# Recognition of FlbT by an antibody Fv

Target, the flagellar biosynthesis repressor FlbT from Pseudomonadota: MGMGGGLKITLRAGERIFVNGGVLKVDRKVSIELMNDVIFLLEQHVMKPEETTTPLRQLYFMVQMMLMDPALHMKARTMAKESVANLLASVSDGRILQGLMEVSGLLDTDRPFEALKKVRMLLPLEASSAKTHEPSKEVA

Starting Fv: VH: QVQLVQSGAEVKKPGASVKVSCKASGYTFTFHPMNWVRQAPGQGLEWMGDIRLKSGVAQYDKKFQGRVTMTRDTSISTAYMELSRLRSDDTAVYYCAREDDGDYRNRSFDVWGQGTTVTVSS VL: DIQMTQSPSFLSASVGDRVTITCRASQGDDKSLAWYQQKPEKAPKRLIYAASSLQSGVPSRFSGSGSGTEFTLTISSLQPEDFATYYCQQDHLEGITFGQGTKLEIK

Folding the sequences together gives this model.
């Protein structure tokens, strides 16, 4: 689809955006337009190491490393695929299982930006499942 | 379940300040900017400002610049809006609203708090 | 200053009617238009985002369209629970602007 305008992003003074492994910081409020397909991550979606307190947050962090550090791309991908495999074996929530299968496919075809977005959508479901999870259910 | 639960109603005198809290649950708090919107009785929605919860950087509408302060405590997933030097025309319901950030294309609010009524009367 | 003007401001219609509400922006380059429904004494609820995307859980009788400076919210077959006030909202560099609202009453 020829969307000529591309994606517009508004940044506040001092905010950062990560683009293709580079980091940009703006000194005033601006609107930028990404004129073509690029790998990017907004500062608000960067997960810090101390926030990786759950298995899905750990998966998020691994996929995030694929986007933020080209030198670590392949190692992070390997770690993320292992994490997905382990989670598929242990998680019982059907919505999380379906999402993880999609993440697995995206990692297999080297689409980490889309994988990160999918994991981000699963994070709220993990919190909900943990509160209501029945301990006797086994994951096949 | 994604929820925003706000603090209770407040009755204030002119010249006072009010601080409304908004506790978030069911999602990654710092991934979504928080917005504050008010509605005077019988009137429409009025945007007051937003705060980027990871950085703590806020932006305020010109009408409220100098009287409003938006903050957060990430350790308890709670955002705050404080409005000072209250006037009778600040009587309104104050809402917190979570900014949707799904595909980065726009800023709209997919989850709202229940509202906090602030009444300013002498 | 960006302004959002909705029309009509007030609308009375019967169950089953097709209803259209229009929102006009003073600036036409922003693609982030949303529509909200607000019932009395309740918080607003998002119906449409990105001009035409339907919020999950919102009935398919609601649809949004438009681009540039003119956008519409359509309810294809009005139901009794659709009595509410409707707001459009646009994102821009200086912040967020809401339309003045359209109050819809069911006959």
């Amino acid at each position: 689809m020829g969307m000529g305008g591309g994606l517009k992003i508004t940044l506040r003074a001092g905010e950062r955006i990560f683009v293709n492994g580079g980091v940009l910081k703006v000194d005033r409020k601006v609107s930028i337009e990404l004129m073509n397909d690029v790998i990017f991550l907004l500062e608000q979606h960067v997960m810090k190491p101390e926030e990786t307190t759950t298995p899905l947050r750990q998966l998020y962090f691994m996929v995030q490393m694929m986007l933020m550090d080209p030198a670590l791309h392949m190692k992070a991908r390997t770690m993320a695929k292992e994490s997905v495999a382990n989670l598929l074996a242990s998680v019982s929530d059907g919505r999380i299982l379906q999402g993880l299968m999609e993440v697995s496919g995206l990692l297999d075809t080297d689409r980490p930006f889309e994988a990160l977005k999918k994991v981000r959508m699963l994070l709220p479901l993990e919190a909900s499942s943990a509160k209501t999870h029945e301990p006797s259910k086994e994951v096949a | 379940q994604v929820q925003l639960v706000q603090s209770g109603a407040e009755v204030k005198k002119p010249g006072a300040s009010v601080k409304v809290s908004c506790k978030a649950s069911g999602y990654t708090f710092t991934f979504h900017p928080m917005n504050w919107v008010r509605q005077a009785p019988g009137q429409g929605l009025e945007w007051m400002g937003d705060i980027r919860l990871k950085s703590g950087v806020a932006q305020y509408d010109k009408k409220f610049q100098g009287r409003v302060t938006m903050t957060r405590d990430t350790s308890i997933s709670t955002a705050y809006m404080e409005l000072s030097r209250l006037r009778s025309d600040d009587t309104a319901v104050y809402y917190c609203a979570r900014e949707d950030d799904g595909d980065y294309r726009n800023r709209s609010f997919d989850v709202w708090g229940q509202g906090t009524t602030v009444t300013v009367s002498s | 200053d960006i302004q959002m003007t909705q029309s009509p401001s007030f609308l009375s219609a019967s169950v089953g009617d097709r209803v259209t509400i229009t929102c006009r922006a003073s600036q036409g380059d922003d693609k982030s238009l949303a529509w909200y429904q607000q019932k009395p004494e309740k918080a607003p609820k998002r119906l449409i985002y990105a001009a035409s995307s339907l919020q999950s859980g919102v009935p398919s009788r609601f649809s949004g369209s438009g681009s540039g400076t003119e956008f519409t919210l359509t309810i294809s077959s009005l139901q009794p629970e659709d009595f509410a006030t409707y707001y459009c909202q646009q994102d821009h560099l200086e912040g967020i602007t809401f339309g003045q609202g359209t109050k819809l009453e069911i006959k």

The site on FlbT combined charged and nonpolar surfaces. Target R12, E15 and K29 formed a charged region, L7, F40 and L42 offered hydrophobic side chains from strands, and Q44, H45, M47, Y60 and R120 made up a mostly helical patch. The starting Fv engaged them chiefly through its heavy-chain complementarity-determining regions (CDRs).

Antibody residues are labelled HC (heavy chain) or LC (light chain) and numbered sequentially along each chain shown. All structures and outcomes were computed predictions rather than measurements, and real binding may differ.

## R to M at HC position 52

The predicted consequence of changing R to M at HC position 52 was stronger binding. In CDR-H2, the arginine had formed a salt bridge with target E15, but it had also held a positive charge close to target R12. Methionine lay against both residues without carrying a charge.

Relief of the repulsion probably outweighed the lost salt bridge. Elsewhere, HC P33 gained contact with target R12, and HC Y104 lost its hydrogen bond to target H45. This mutant became the current lead.

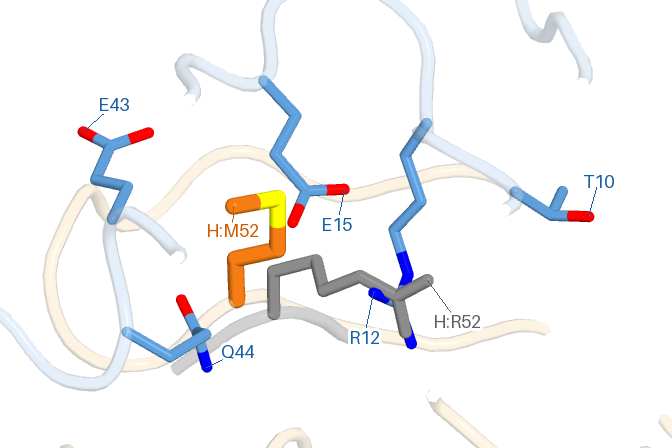
R to M at HC position 52, with the old side chain in gray, the new one in orange, and target T10, R12, E15, E43 and Q44 in blue. Throughout, dashed lines are the polar contacts of just the one model drawn; the text counts only contacts that most of the models share.

## F to L at HC position 31

Predicted affinity fell sharply with F to L at HC position 31. The phenylalanine, in CDR-H1, had rested against target H45, Y60, R120 and L123. The leucine mutant could not be placed reliably on the target, so its contacts were unknown. Leucine is hydrophobic but lacks a broad, flat ring, which suggested that this patch needed shape as well as nonpolar character. The mutation was discarded.

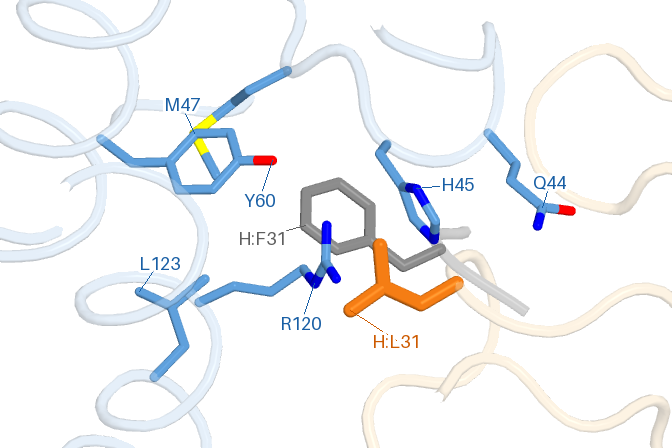
F to L at HC position 31, with target Q44, H45, M47, Y60, R120 and L123.

## Y to D at HC position 104

After Y to D at HC position 104, modelled binding improved. In the current lead, this CDR-H3 tyrosine had only grazed target L7 and K8, and the aspartate merely brushed K8.

The larger changes lay elsewhere, as the Fv shifted on the target. HC T30 gained a hydrogen bond to target E51, HC F31 met target M47, and HC K54 settled against target V46, while HC D101 lost its salt bridge and backbone hydrogen bond to target R120. The benefit may have come from this repositioning, since the aspartate made no close contact of its own. The mutation joined HC M52 in the current lead.

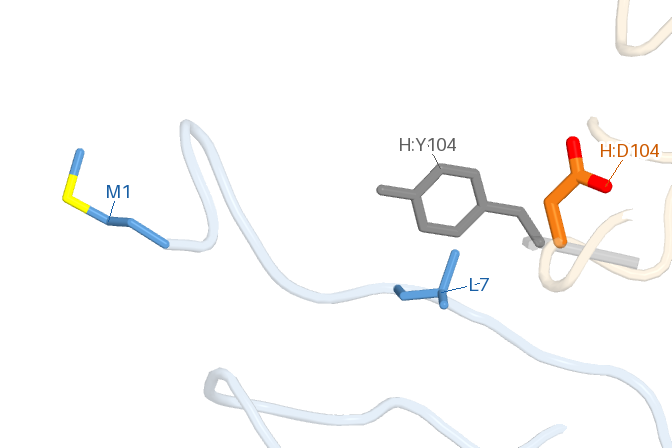
Y to D at HC position 104, with target M1 and L7.

## H to F at LC position 92

The mutant with H to F at LC position 92 showed no clear gain or loss in predicted binding. Both versions of this CDR-L3 residue made a backbone hydrogen bond to target K29. A main-chain interaction can survive a change of side chain, which plausibly explained the tolerance. The current lead kept histidine.

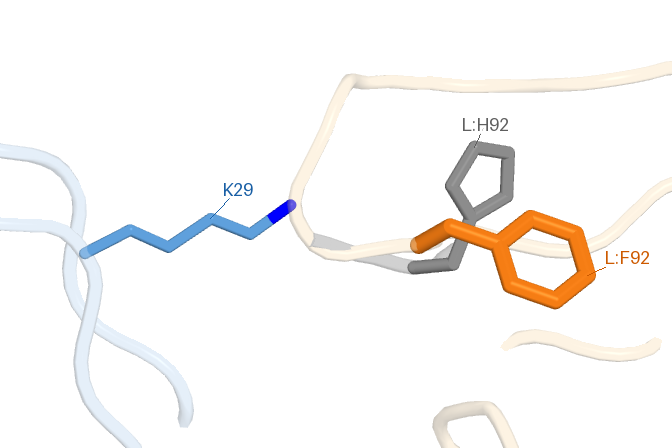
H to F at LC position 92, with target K29.

## F to Y at HC position 31

Carrying F to Y at HC position 31, the Fv fell far short of the current lead in computed binding. Tyrosine preserved the backbone hydrogen bond to target Q44 and the contacts with H45, R120 and L123, but lost those with M47 and Y60. HC T30 also lost its bond to target E51, and HC K54 gave up its packing against target V46 and its backbone bond to K48.

Tyrosine differs from phenylalanine only by a hydroxyl group, so the patch probably lacked either room or a polar partner for it. Phenylalanine stayed.

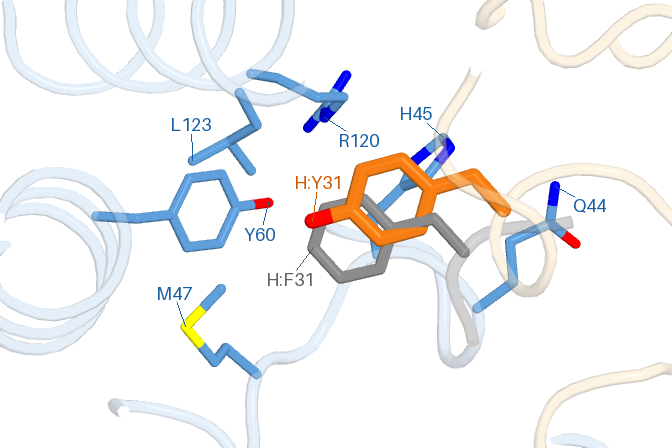
F to Y at HC position 31, with target Q44, H45, M47, Y60, R120 and L123.

## D to Q at HC position 101

With D to Q at HC position 101, binding was expected to be poorer. The CDR-H3 aspartate had made a backbone hydrogen bond to target H45, whereas glutamine only skimmed target R12, L42, Q44 and H45. Backbone bonds from HC F31 to target Q44 and from HC K54 to target K48 disappeared, as did the contact of HC D103 with target F40. The longer, neutral side chain may have disturbed the seating of the loop, and it was not adopted.

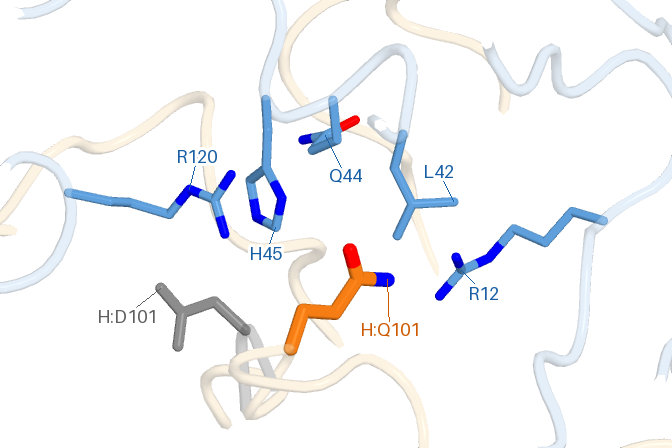
D to Q at HC position 101, with target R12, L42, Q44, H45 and R120.

## R to F at HC position 107

Changing R to F at HC position 107 strengthened predicted binding. This CDR-H3 arginine had sat near two other positive residues, target R12 and K29. Phenylalanine removed that conflict and lay against target T10 and R12. An aromatic face can pack along an arginine without repelling it, a likely advantage here.

HC D101 also recovered its salt bridge with target R120, and HC F31 gained packing against target Q44, although HC K54 and HC R105 lost some contacts. The mutation was carried forward alongside HC M52 and HC D104.

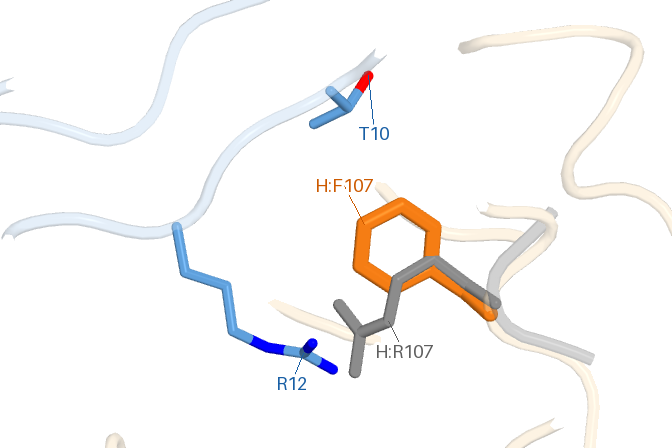
R to F at HC position 107, with target T10 and R12.

## E to D at HC position 99

Predicted affinity went down with E to D at HC position 99. Either acid formed a salt bridge from CDR-H3 to target R12, so the direct contact did not explain the result. Elsewhere, HC D101 lost its bridge to target R120, while HC R105 gained contact with target L42. Reaching the same partner with a shorter side chain may have pulled on the loop. Glutamate was retained.

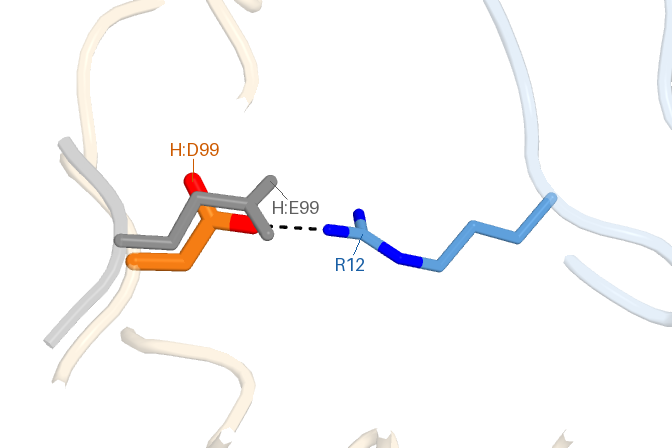
E to D at HC position 99, with target R12.

## K to S at HC position 54

After K to S at HC position 54, modelled binding remained comparable. The CDR-H2 lysine had touched target Q44 and K48, hydrogen-bonded to the backbone of V46 and formed a salt bridge with E51. Serine made only a backbone hydrogen bond to target K48. In addition, HC T30 lost its bond to target E51, HC F31 lost packing against target Q44, and HC R72 came near the like-charged target K48.

The contacts did not explain why so much could be lost at so little cost, although polar interactions often barely repay the water they displace. The current lead was unchanged.

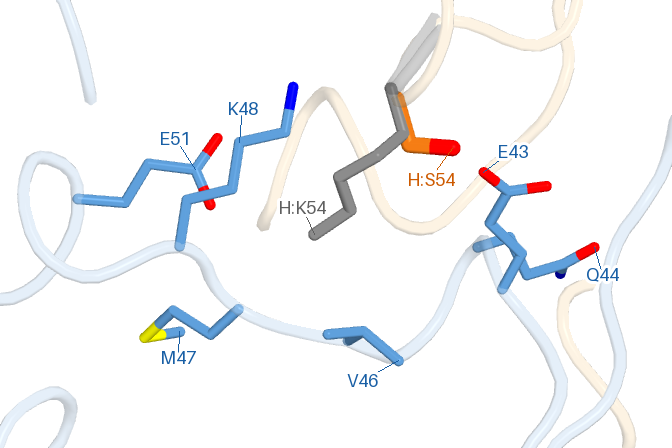
K to S at HC position 54, with target Q44, V46, K48 and E51 among the residues drawn.

## T to I at HC position 28

T to I at HC position 28 brought neither an evident gain nor a loss in computed binding. The CDR-H1 threonine had made glancing contact with target R57 and L123, and isoleucine sat more firmly against L123. This hydrophobic pairing was apparently too minor to matter, and threonine stayed.

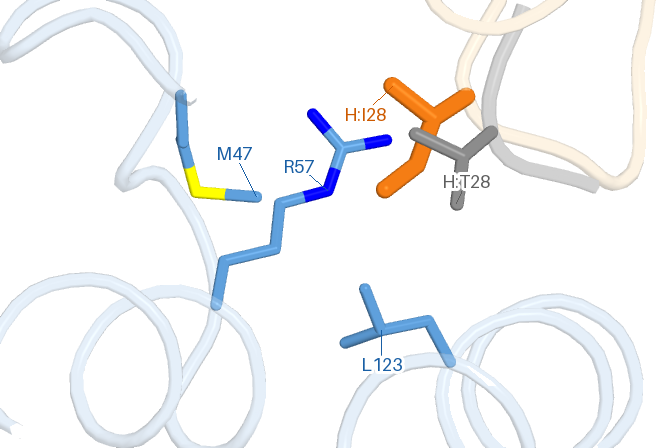
T to I at HC position 28, with target M47, R57 and L123.

## D to K at HC position 103

The Fv carrying D to K at HC position 103 underperformed the current lead in predicted binding. The CDR-H3 aspartate had rested on target F40 and formed a salt bridge with target R120. Lysine kept neither interaction and scarcely reached target L7, while HC F31 lost packing against target Q44. Reversing the charge beside a target arginine was the likely cause, and the mutant was set aside.

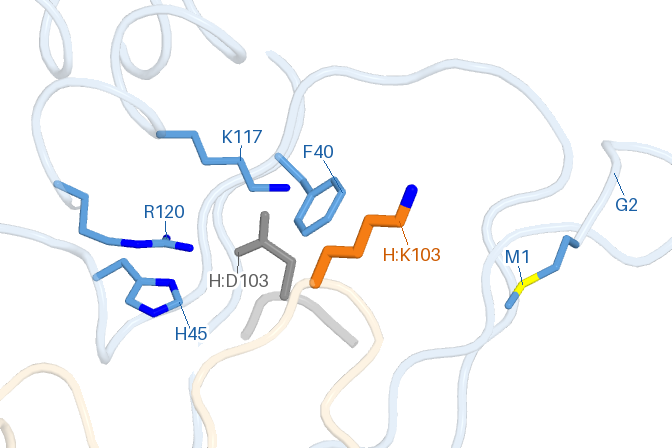
D to K at HC position 103, with target residues including F40, H45, K117 and R120.

## R to V at HC position 105

With R to V at HC position 105, weaker binding was predicted. Although close to target R12, this CDR-H3 arginine had made a salt bridge with target E15 and hydrogen bonds to Q44 and the backbone of T10. Valine touched target T10 and L42 only lightly. Some packing appeared elsewhere, but HC F31 lost its hold on target Q44 and HC D103 left target F40.

In contrast to the arginines at HC positions 52 and 107, this one seemed to make enough polar interactions to offset the nearby like charge. It was retained.

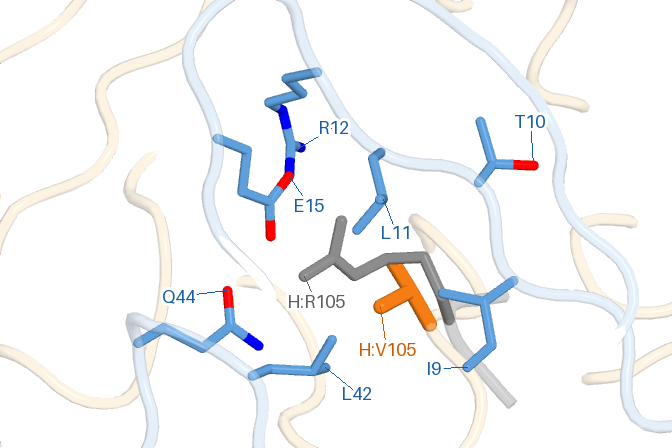
R to V at HC position 105, with target residues including T10, R12, E15, L42 and Q44.

## F to W at HC position 107

Changing F to W at HC position 107 preserved predicted binding. Tryptophan kept the contacts with target T10 and R12 and extended to K29. Its extra surface brought no clear benefit, suggesting that either uncharged aromatic ring met the needs of this position. The current lead kept phenylalanine.

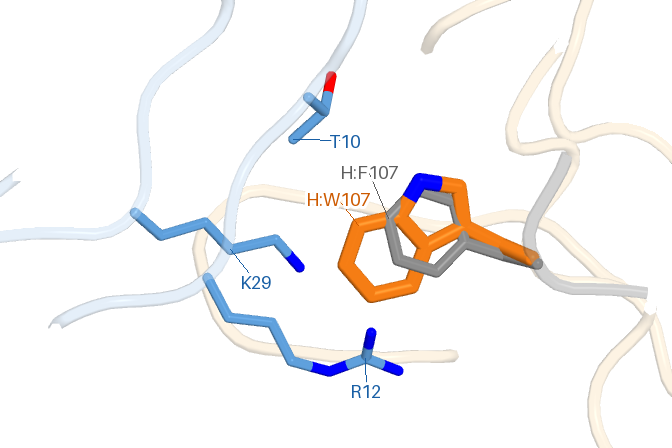
F to W at HC position 107, with target T10, R12 and K29.

## F to Y at HC position 31, alongside HC F107

Predicted affinity dropped steeply when F to Y at HC position 31 was repeated in the lead that now contained HC F107. Tyrosine held the backbone bond to target Q44 and the contacts with H45 and R120, but no longer packed against Q44, M47 or Y60. HC T30 again lost its bond to target E51. The loss of target M47 and Y60 in both backgrounds supported the inference that the hydroxyl fitted poorly, and the mutation was rejected.

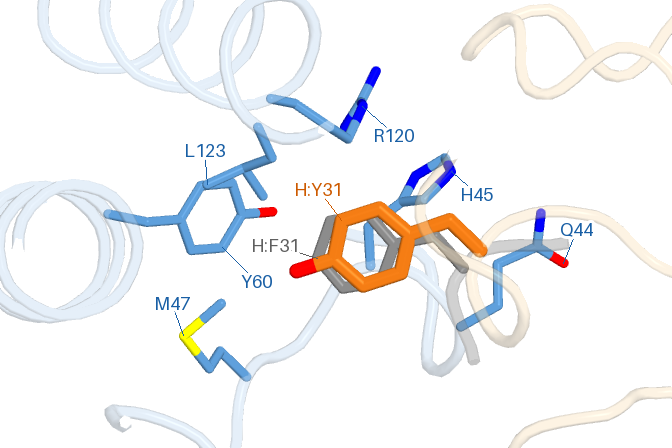
F to Y at HC position 31, with target Q44, H45, M47, Y60, R120 and L123.

## G to A at HC position 26

After G to A at HC position 26, computed binding stayed about the same. In CDR-H1, glycine and alanine both made only marginal contact with target P124, A127 and S128. The added methyl group appeared to find little to engage at this edge of the interface, and it was not carried forward.

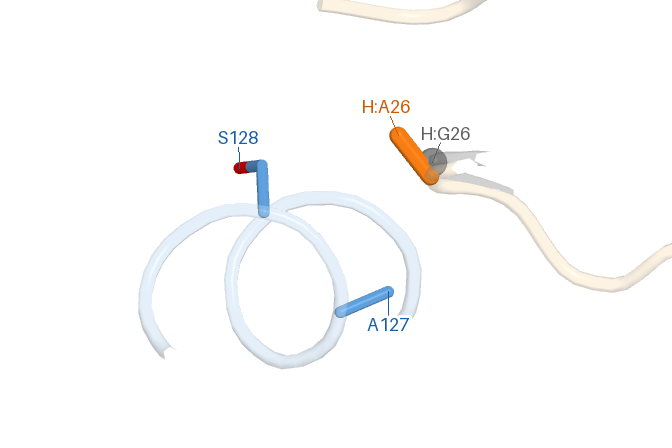
G to A at HC position 26, with target A127 and S128.

## The resulting Fv

The best design combined three HC mutations: R to M at position 52, Y to D at position 104, and R to F at position 107. Its predicted binding was far better than that of the starting Fv, and its interface was modelled with confidence.

Final Fv: VH: QVQLVQSGAEVKKPGASVKVSCKASGYTFTFHPMNWVRQAPGQGLEWMGDIMLKSGVAQYDKKFQGRVTMTRDTSISTAYMELSRLRSDDTAVYYCAREDDGDDRNFSFDVWGQGTTVTVSS VL: DIQMTQSPSFLSASVGDRVTITCRASQGDDKSLAWYQQKPEKAPKRLIYAASSLQSGVPSRFSGSGSGTEFTLTISSLQPEDFATYYCQQDHLEGITFGQGTKLEIK

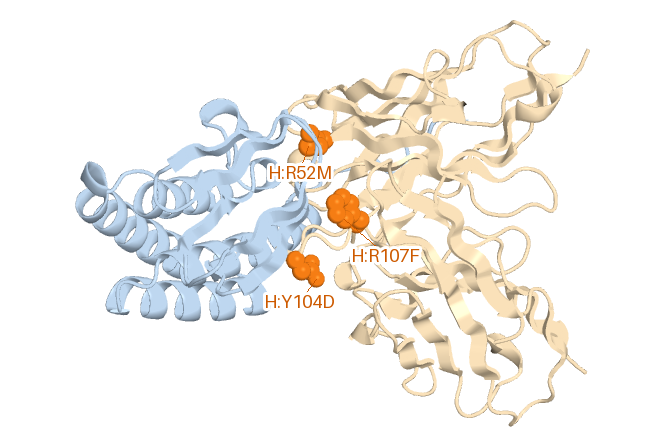
The whole final complex, with FlbT in pale blue, the Fv in pale orange, and the side chains that differ from the start as orange spheres.

## What FlbT asked of a binder

The predictions most strongly favored phenylalanine at HC position 31, set against target Q44, H45, M47, Y60 and R120. Even the conservative replacements leucine and tyrosine were very costly.

Around target R12, they favored acidic partners together with uncharged packing: HC D50 and HC E99 for salt bridges, methionine at HC position 52, and phenylalanine or tryptophan at HC position 107. Aspartates at HC positions 101 and 103 complemented target R120, and arginine at HC position 105 linked target T10, E15 and Q44. Aspartate was also preferred to tyrosine at HC position 104, probably indirectly. HC positions 26, 28 and 54 and LC position 92 were indifferent to the mutations tried.

The predictions disfavored shortening HC E99, replacing HC D101 with glutamine and removing the polar network of HC R105. They also argued against positive charge beside target R12, K29 or R120, unless that side chain made enough polar interactions to compensate.